# Engineering an antibody Fv against a Streptomyces DUF448 protein

The target was a DUF448 domain-containing protein from an unclassified Streptomyces.

Target sequence, possibly a single domain of the protein: MTISRYCRTCRGMQEFEKLDAAEKAWARAEGGRTYVHDLWRCTAAGCLTYFRIGHINDSGLLPEKFKKEPAADAE

Starting Fv, with each chain numbered sequentially: VH: EVQLQESGPGLVKPSETLSLTCTVSGFSLTSYDVSWVRQPPGKGLEWLGVMFDDGAPYYNSVFKSRLTISKDNSKNQVSLKLSSVTAADTAVYYCARLLDYLDTESYWGQGTLVTVSS VL: DIVLTQSPDSLAVSLGERATINCRASESLSDIGLNFLHWFQQKPGQPPKLLIYRASNRASGIPDRFSGSGSRTDFTLTISSLQAEDVAVYYCHQNLSPPLTFGGGTKVEIK

Predicted structure:
Amino acid sequence: MTISRYCRTCRGMQEFEKLDAAEKAWARAEGGRTYVHDLWRCTAAGCLTYFRIGHINDSGLLPEKFKKEPAADAE
Amino acid sequence: EVQLQESGPGLVKPSETLSLTCTVSGFSLTSYDVSWVRQPPGKGLEWLGVMFDDGAPYYNSVFKSRLTISKDNSKNQVSLKLSSVTAADTAVYYCARLLDYLDTESYWGQGTLVTVSS
Amino acid sequence: DIVLTQSPDSLAVSLGERATINCRASESLSDIGLNFLHWFQQKPGQPPKLLIYRASNRASGIPDRFSGSGSRTDFTLTISSLQAEDVAVYYCHQNLSPPLTFGGGTKVEIK
């Protein structure tokens, strides 16, 4: 389930999705956030941008371990 | 089929702890949040708090000092405890999958009446 | 906290006539082209049932006489031709920001 929004890192419209459990755990433990269930991230390959819904200027970058890979491994 | 079912004592004495269990089926507690909502007789709906899919609770600040929400993913159960109850806590208590931002469906239990009385 | 104020508190409407219910939010519920305002119907002795999600979208199985409109802080639920089974209390609900909140409810009755 995604939403379409301008991504400043990608410089274009991109699909964003809610952070998954591992990403939320990072945001709470290391990302300095107490409430993490309103965070959404860019789904473009290689992009790590996330933002807080309702607060478009409250954004940041996920750690490199959460980088999305292209779906190139289909057999 | 998604189902939620509340259970617990229907009568609680003042100053004691109200304790309820929500048993879910048809979905995983690691994939969906579950909220507790109450409704005093003849009155409106009050959101108490939520158990998020990642195991973190979040409470309405009105109740935060008295409220504990927990879950056991393997038992498909979400628990509610409300301490130091008074007559004002008499209500029907619901557990529910409320809407997340892009959801198109919401699922509620049938509710259970809890009466706070001596 | 985002306060939702419904009006009227109660409404009596003749069968087949239009019912209109308003919900006003203390802060905008609009972001990213979406409205984070929803409508629930609650019949006596039953849990609430989702009618309208994100201001204007009918939930699965909801008759087309139910419609929603509005944006930002002002939202409306309309029942275009009231049926006997529509006697219920209607609640608006916001899920933009915790605490999640509900309006005070609007009781709809047949005149």

All structures and binding effects described here are model predictions, and experiments might show something different.

## CDR-H3 and the surrounding loops

The first candidate carried heavy-chain Y101F, in CDR-H3, and was predicted to bind worse than the starting design, which served as the reference. The edit kept the aromatic ring and removed only its hydroxyl. Neither design could be placed reliably on the target, so there were no contacts to explain the difference.

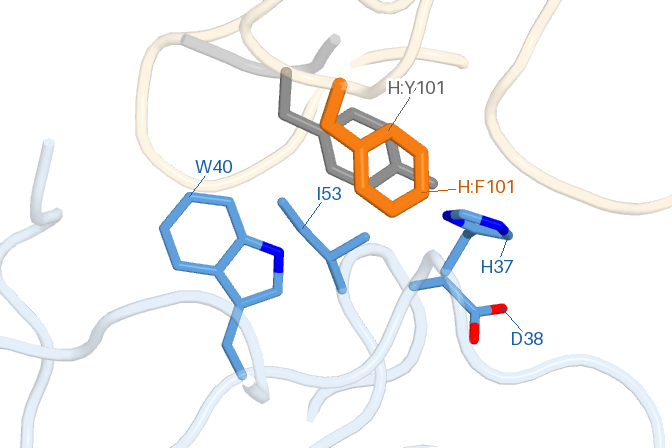
Heavy-chain Y101F, with the old side chain in gray, the new one in orange, and target His37, Asp38, Trp40 and Ile53 in blue. Only one of the repeated predictions is pictured each time, with dashes for its possible hydrogen bonds; a bond that most other predictions lack is treated as absent in the text.

Light-chain L96P, in CDR-L3, also ranked worse. Proline restricts the backbone and offers less reach than leucine, but with the binding mode still uncertain, neither property could be tied to the result.

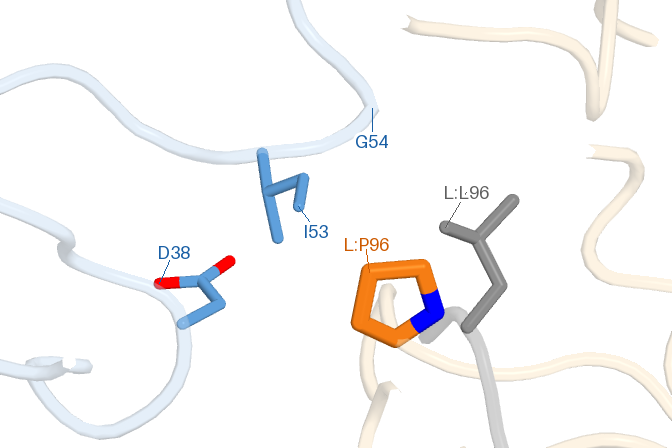
Light-chain L96P near target Asp38, Ile53 and Gly54.

With heavy-chain F52D in CDR-H2 and heavy-chain L102F in CDR-H3 together, predicted binding was essentially unchanged. This candidate did settle into a defined position. Its Asp52 formed salt bridges with the target's helical residues Lys24 and Arg28, while its Phe102 rested against target Met1, Ile3 and Trp40. An acid facing basic residues and a ring facing nonpolar ones were both sensible pairings, yet together they brought no clear gain, and the starting design remained the reference.

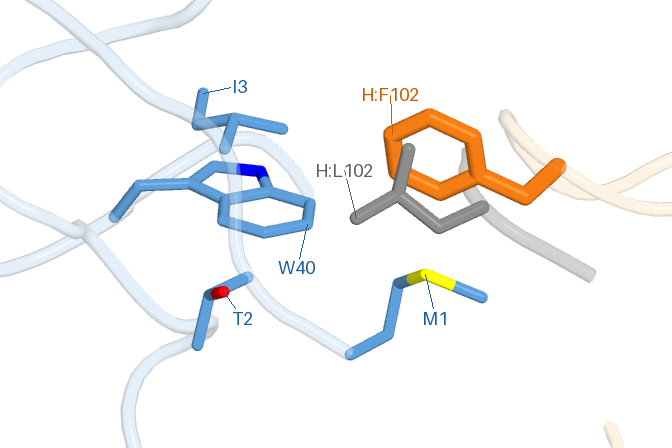
Heavy-chain L102F beside target Met1, Thr2, Ile3 and Trp40.

Predicted affinity fell with heavy-chain Y101W. The larger indole ring produced no dependable binding mode, leaving the cause unclear. Both aromatic substitutes had now fared worse than tyrosine at this position.

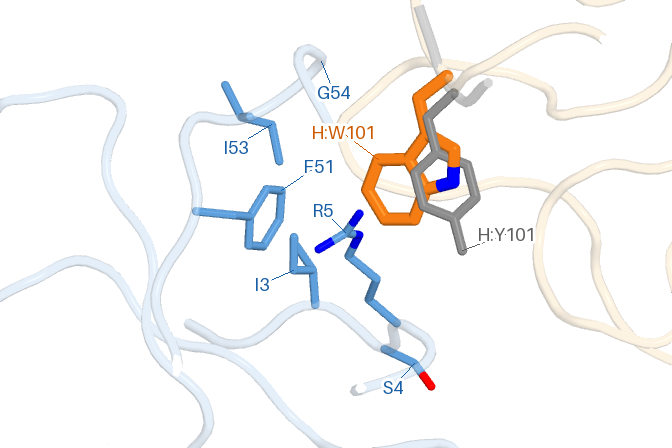
Heavy-chain Y101W, with the old binder overlaid on the new pose, near target Ile3, Ser4, Arg5, Phe51, Ile53 and Gly54.

Heavy-chain D54S was expected to hurt binding. It removed a negative charge from CDR-H2 and left a small hydroxyl-bearing side chain. The complex was too uncertain to show whether that charge had a partner.

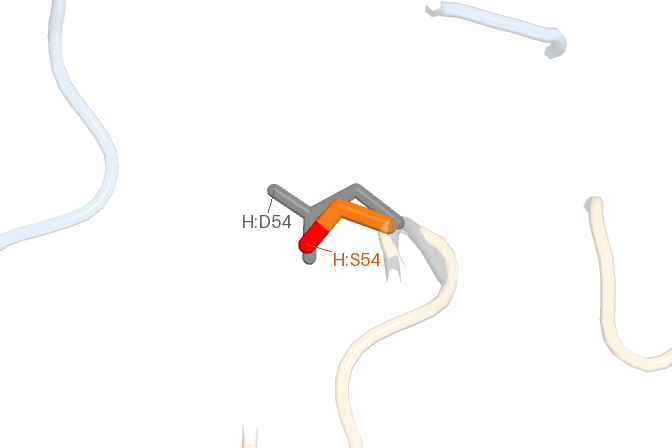
Heavy-chain D54S, with the old binder overlaid on the new pose and no target residue close enough to draw.

The next candidate, heavy-chain L102I, ranked below the reference. Isoleucine has the same mass as leucine but branches closer to the backbone. Shape may therefore have mattered, although no trustworthy contacts were available to test the idea.

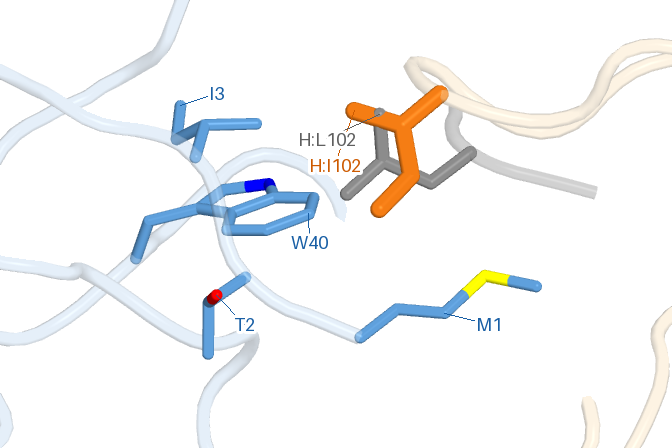
Heavy-chain L102I beside target Met1, Thr2, Ile3 and Trp40.

Light-chain D31M, in CDR-L1, reduced predicted binding. A short, charged side chain became a long, flexible, nonpolar one, and the Fv's position on the target stayed unresolved.

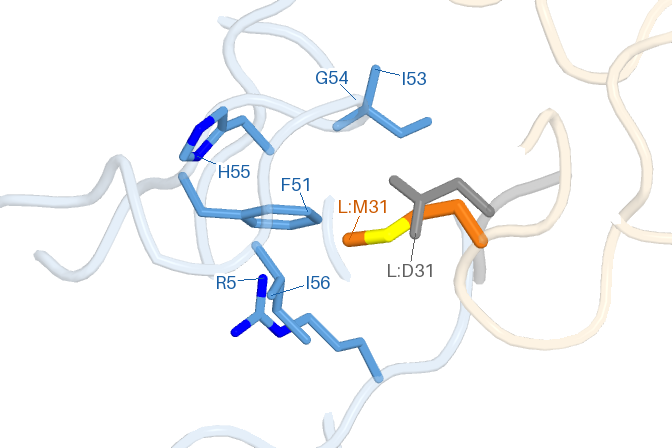
Light-chain D31M near target Arg5, Phe51, Ile53, Gly54, His55 and Ile56.

A candidate combining heavy-chain D100P with light-chain I32W was predicted to bind worse. One edit removed a charge and constrained CDR-H3, and the other added bulk to CDR-L1. Their effects could not be separated, and no reliable structure emerged. The reference was still the unedited Fv.

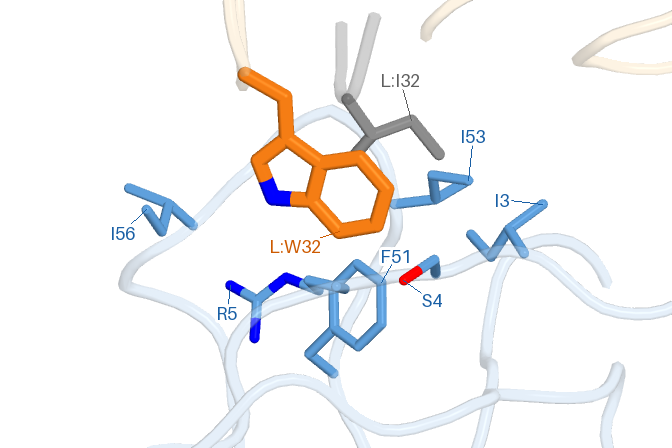
Light-chain I32W near target Ile3, Ser4, Arg5, Phe51, Ile53 and Ile56.

## The CDR-H2 region

Heavy-chain F52H raised predicted affinity sharply, and this candidate became the reference. Where the phenylalanine version had lacked a settled binding mode, heavy-chain His52 hydrogen-bonded to target Tyr35 and lay against both Tyr35 and His37, in a loop of the target.

Histidine keeps a flat ring but adds nitrogens that can donate or accept hydrogen bonds. That combination probably suited these two aromatic, polar neighbours. Phenylalanine offered a ring without polar atoms, and the aspartate tried earlier, alongside another edit, offered polarity without a ring. With the complex now well defined, later edits could be read against specific contacts.

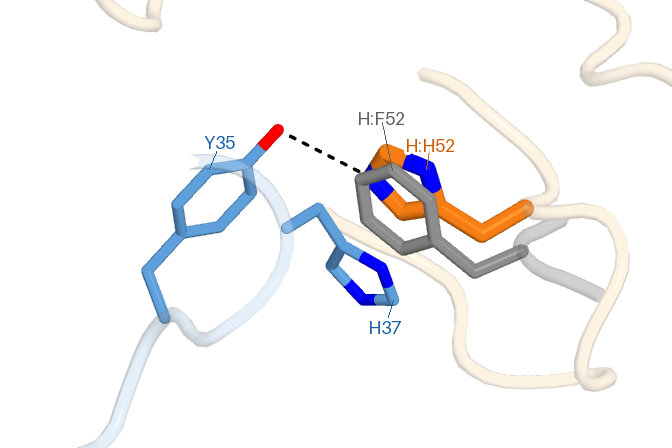
Heavy-chain F52H beside target Tyr35 and His37.

Predicted binding was reduced by heavy-chain Y58A. In the reference, heavy-chain Tyr58 leaned against target Tyr35, which the alanine scarcely reached. Heavy-chain His52 also lost its packing against Tyr35, and light-chain Leu96 lost contact with target Ile53 and Gly54. The spread of these losses suggested that the large ring helped to seat the whole Fv.

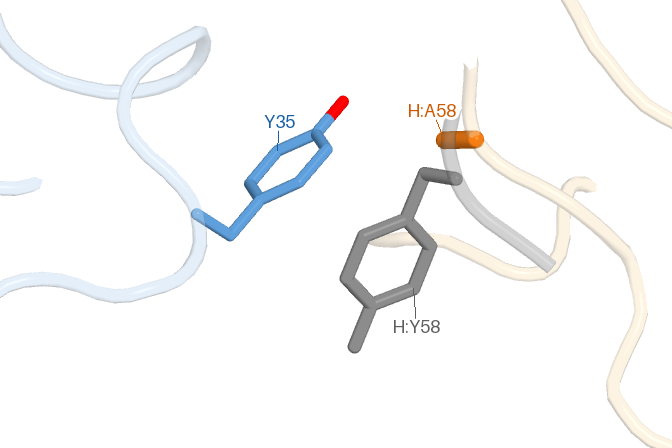
Heavy-chain Y58A beside target Tyr35.

## The light chain and the target loop at Ile53 and Gly54

Light-chain L96Y ranked far worse than the reference. The leucine had fitted against target Ile53 and Gly54, whereas with tyrosine the complex could no longer be modelled with confidence. Glycine has no side chain, so a partner can sit close to its backbone, and a long, rigid ring may have been hard to accommodate there. Proline had also fared worse in the starting design, which suggested a need for leucine's particular size and shape.

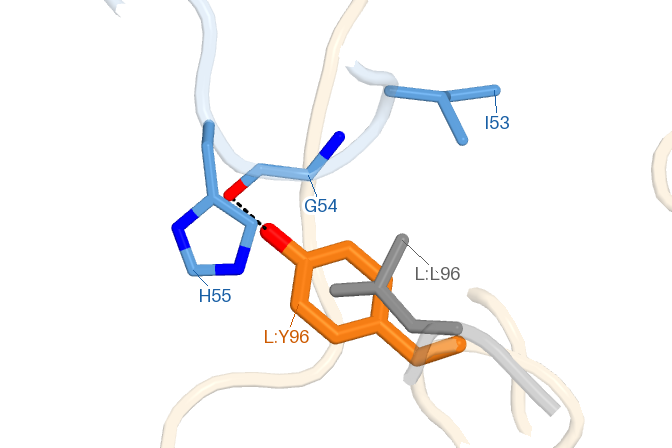
Light-chain L96Y near target Ile53, Gly54 and His55.

The candidate with light-chain D31N was predicted to bind worse. Like the aspartate, the asparagine touched target Gly54 and hydrogen-bonded to its backbone. The differences lay elsewhere: heavy-chain Asp54 gained packing against target Lys24 and light-chain Ile32 reached target Phe51, while light-chain Leu96 lost target Ile53. These mixed shifts did not clearly explain the decline, and they showed that preserving a hydrogen bond need not preserve predicted affinity.

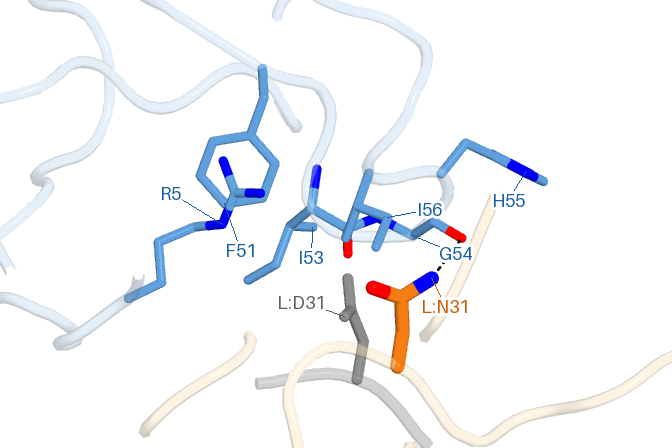
Light-chain D31N near target Arg5, Phe51, Ile53, Gly54, His55 and Ile56.

## The heavy chain and the target's charged and aromatic residues

Predicted affinity dropped steeply with heavy-chain Y101D. The tyrosine had spanned target Asp38, Trp40 and Ile53. The aspartate kept contact with Trp40 and formed a salt bridge with target Lys18, but lost the other two partners. The new ion pair apparently could not replace a broad ring surface, and placing an acid near target Asp38 may have added a penalty. Since phenylalanine and tryptophan had also ranked worse in the starting design, aromatic character alone did not seem sufficient.

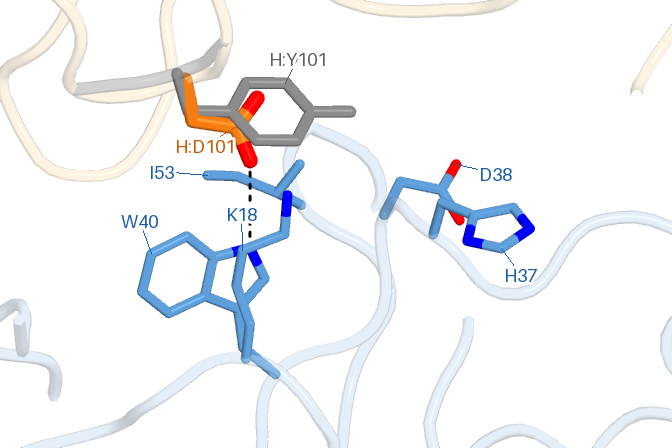
Heavy-chain Y101D among target Lys18, His37, Asp38, Trp40 and Ile53.

Heavy-chain Y101F and L102A, made together, were expected to hurt binding badly. In the reference, heavy-chain Leu102 nestled against target Met1, Ile3 and Trp40, so it and heavy-chain Tyr101 both drew on the same tryptophan. The candidate had no reliable binding mode. Shortening leucine to alanine plausibly stripped away nonpolar contact, but Y101F had been unfavorable alone in the starting design, so the loss could not be assigned to one edit.

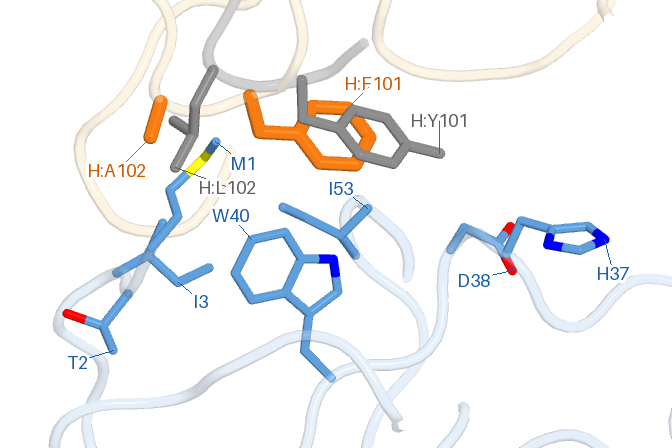
Heavy-chain Y101F and L102A near target Met1, Thr2, Ile3, His37, Asp38, Trp40 and Ile53.

Heavy-chain D100Y ranked worse. The aspartate had formed a salt bridge with Lys18, on a target strand. The tyrosine instead lay against target Lys18 and Trp40 and hydrogen-bonded to the backbone of target His37. Heavy-chain Asp53 took over the pairing with Lys18, but heavy-chain Leu102 lost Trp40. The added ring may have competed with its neighbour for that tryptophan, while the short acid had engaged the lysine without intruding.

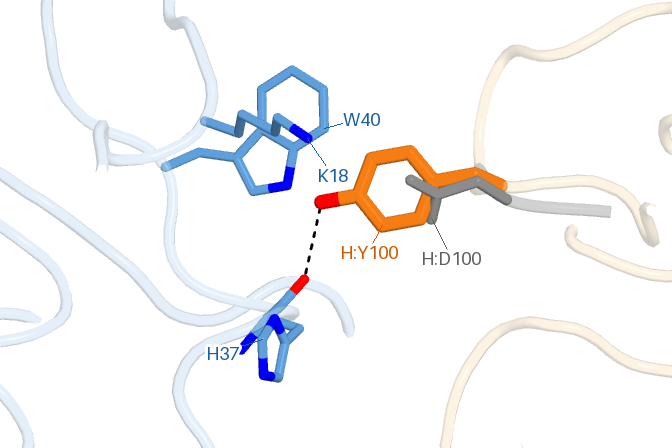
Heavy-chain D100Y beside target Lys18, His37 and Trp40.

Pairing heavy-chain D54S with light-chain S97Q greatly reduced predicted binding. In the reference, heavy-chain Asp54 made a salt bridge with target Arg28, and light-chain Ser97, in CDR-L3, only grazed target Arg52. After the edits, the Fv's placement became uncertain. Loss of the salt bridge was a reasonable suspect, since D54S alone had also hurt the starting design, but the longer glutamine could have contributed. The reference still carried only heavy-chain F52H.

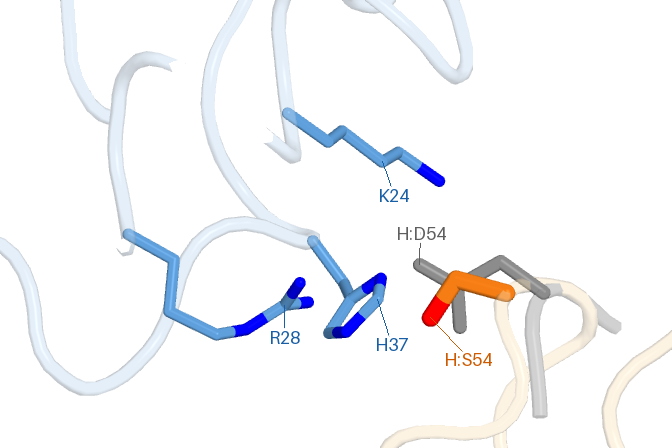
Heavy-chain D54S near target Lys24, Arg28 and His37.

## CDR-L1 and CDR-L3

Light-chain D31T and I32V together improved predicted binding, and both were carried into the new reference. Light-chain Asp31 had touched target Gly54 and hydrogen-bonded to its backbone, and the threonine moved both interactions to target Ile53. Light-chain Val32 kept the isoleucine's contacts with target Ile3 and Ile53 and added Phe51.

Threonine carries a hydroxyl and a methyl group on a short side chain, which may have suited an exposed backbone beside a nonpolar residue better than aspartate, asparagine or methionine did. The slightly smaller valine may have let the loop settle closer. Neither edit was tested alone, so the credit belonged to the pair.

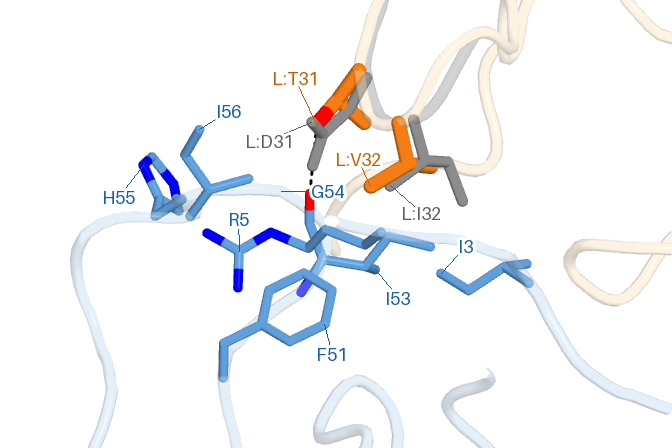
Light-chain D31T and I32V near target Ile3, Arg5, Phe51, Ile53, Gly54, His55 and Ile56.

Light-chain L100P, in CDR-L3, was predicted to bind better and became the reference. Neither leucine nor proline made a consistent contact with the target. Heavy-chain His52 even lost its packing against target Tyr35, though it kept the hydrogen bond. The contacts therefore did not explain the gain. Proline may have steadied the loop that presented light-chain Leu96 and Pro98, but this remained conjecture.

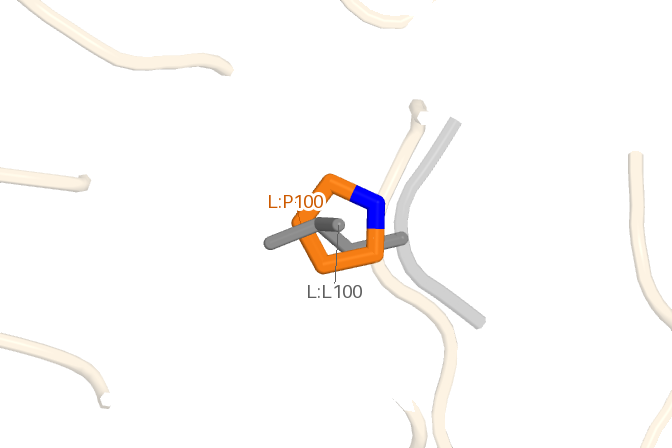
Light-chain L100P, with no target residue close enough to draw.

## The complete interface

The best design combined heavy-chain F52H with light-chain D31T, I32V and L100P. It ranked far better than the starting Fv, and its interface was predicted with confidence.

Final sequence: VH: EVQLQESGPGLVKPSETLSLTCTVSGFSLTSYDVSWVRQPPGKGLEWLGVMHDDGAPYYNSVFKSRLTISKDNSKNQVSLKLSSVTAADTAVYYCARLLDYLDTESYWGQGTLVTVSS VL: DIVLTQSPDSLAVSLGERATINCRASESLSTVGLNFLHWFQQKPGQPPKLLIYRASNRASGIPDRFSGSGSRTDFTLTISSLQAEDVAVYYCHQNLSPPPTFGGGTKVEIK

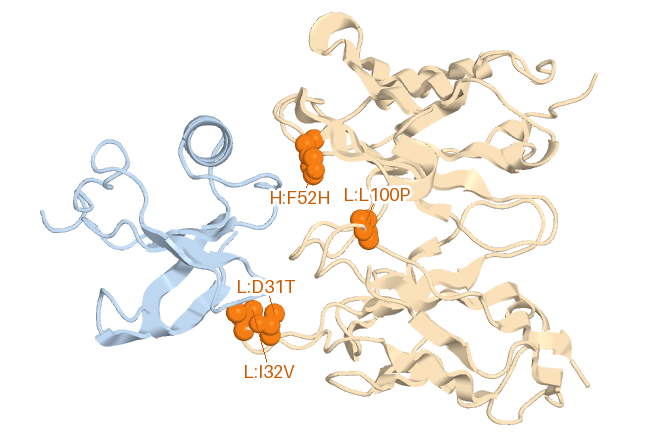
The whole final complex, with the target in pale blue, the binder in pale orange, and side chains that differ from the start as orange spheres.

## What the target wants from a binder

At the target's Tyr35 and His37 loop, the predictions favored a ring able to hydrogen-bond. Heavy-chain His52 filled that role and gave the one large gain. Heavy-chain Tyr58 and light-chain Pro98 supplied further surface against Tyr35.

Around target Trp40, they favored tyrosine at heavy-chain position 101, reaching target Lys18, Asp38 and Ile53, and leucine at heavy-chain position 102, covering the target's first three residues. The basic residues were met by short acids: heavy-chain Asp100 paired with target Lys18, heavy-chain Asp53 with target Lys24, and heavy-chain Asp54 with both Lys24 and Arg28.

On the surface formed by target Ile3, Phe51, Ile53 and Gly54, the predictions favored modest, largely nonpolar side chains at the edited positions. These were light-chain Thr31, with its hydrogen bond to the target backbone, light-chain Val32 and light-chain Leu96, while light-chain Phe36 also touched Ile53. Proline was preferred at light-chain position 100, without any steady contact of its own.

The predictions argued against trimming heavy-chain Tyr58, replacing heavy-chain Tyr101 even with another aromatic residue, removing the acids at heavy-chain positions 54 and 100, or putting tyrosine or proline at light-chain position 96. They also cautioned against trading an established fit for a new salt bridge or hydrogen bond, since several candidates gained a contact and still ranked worse.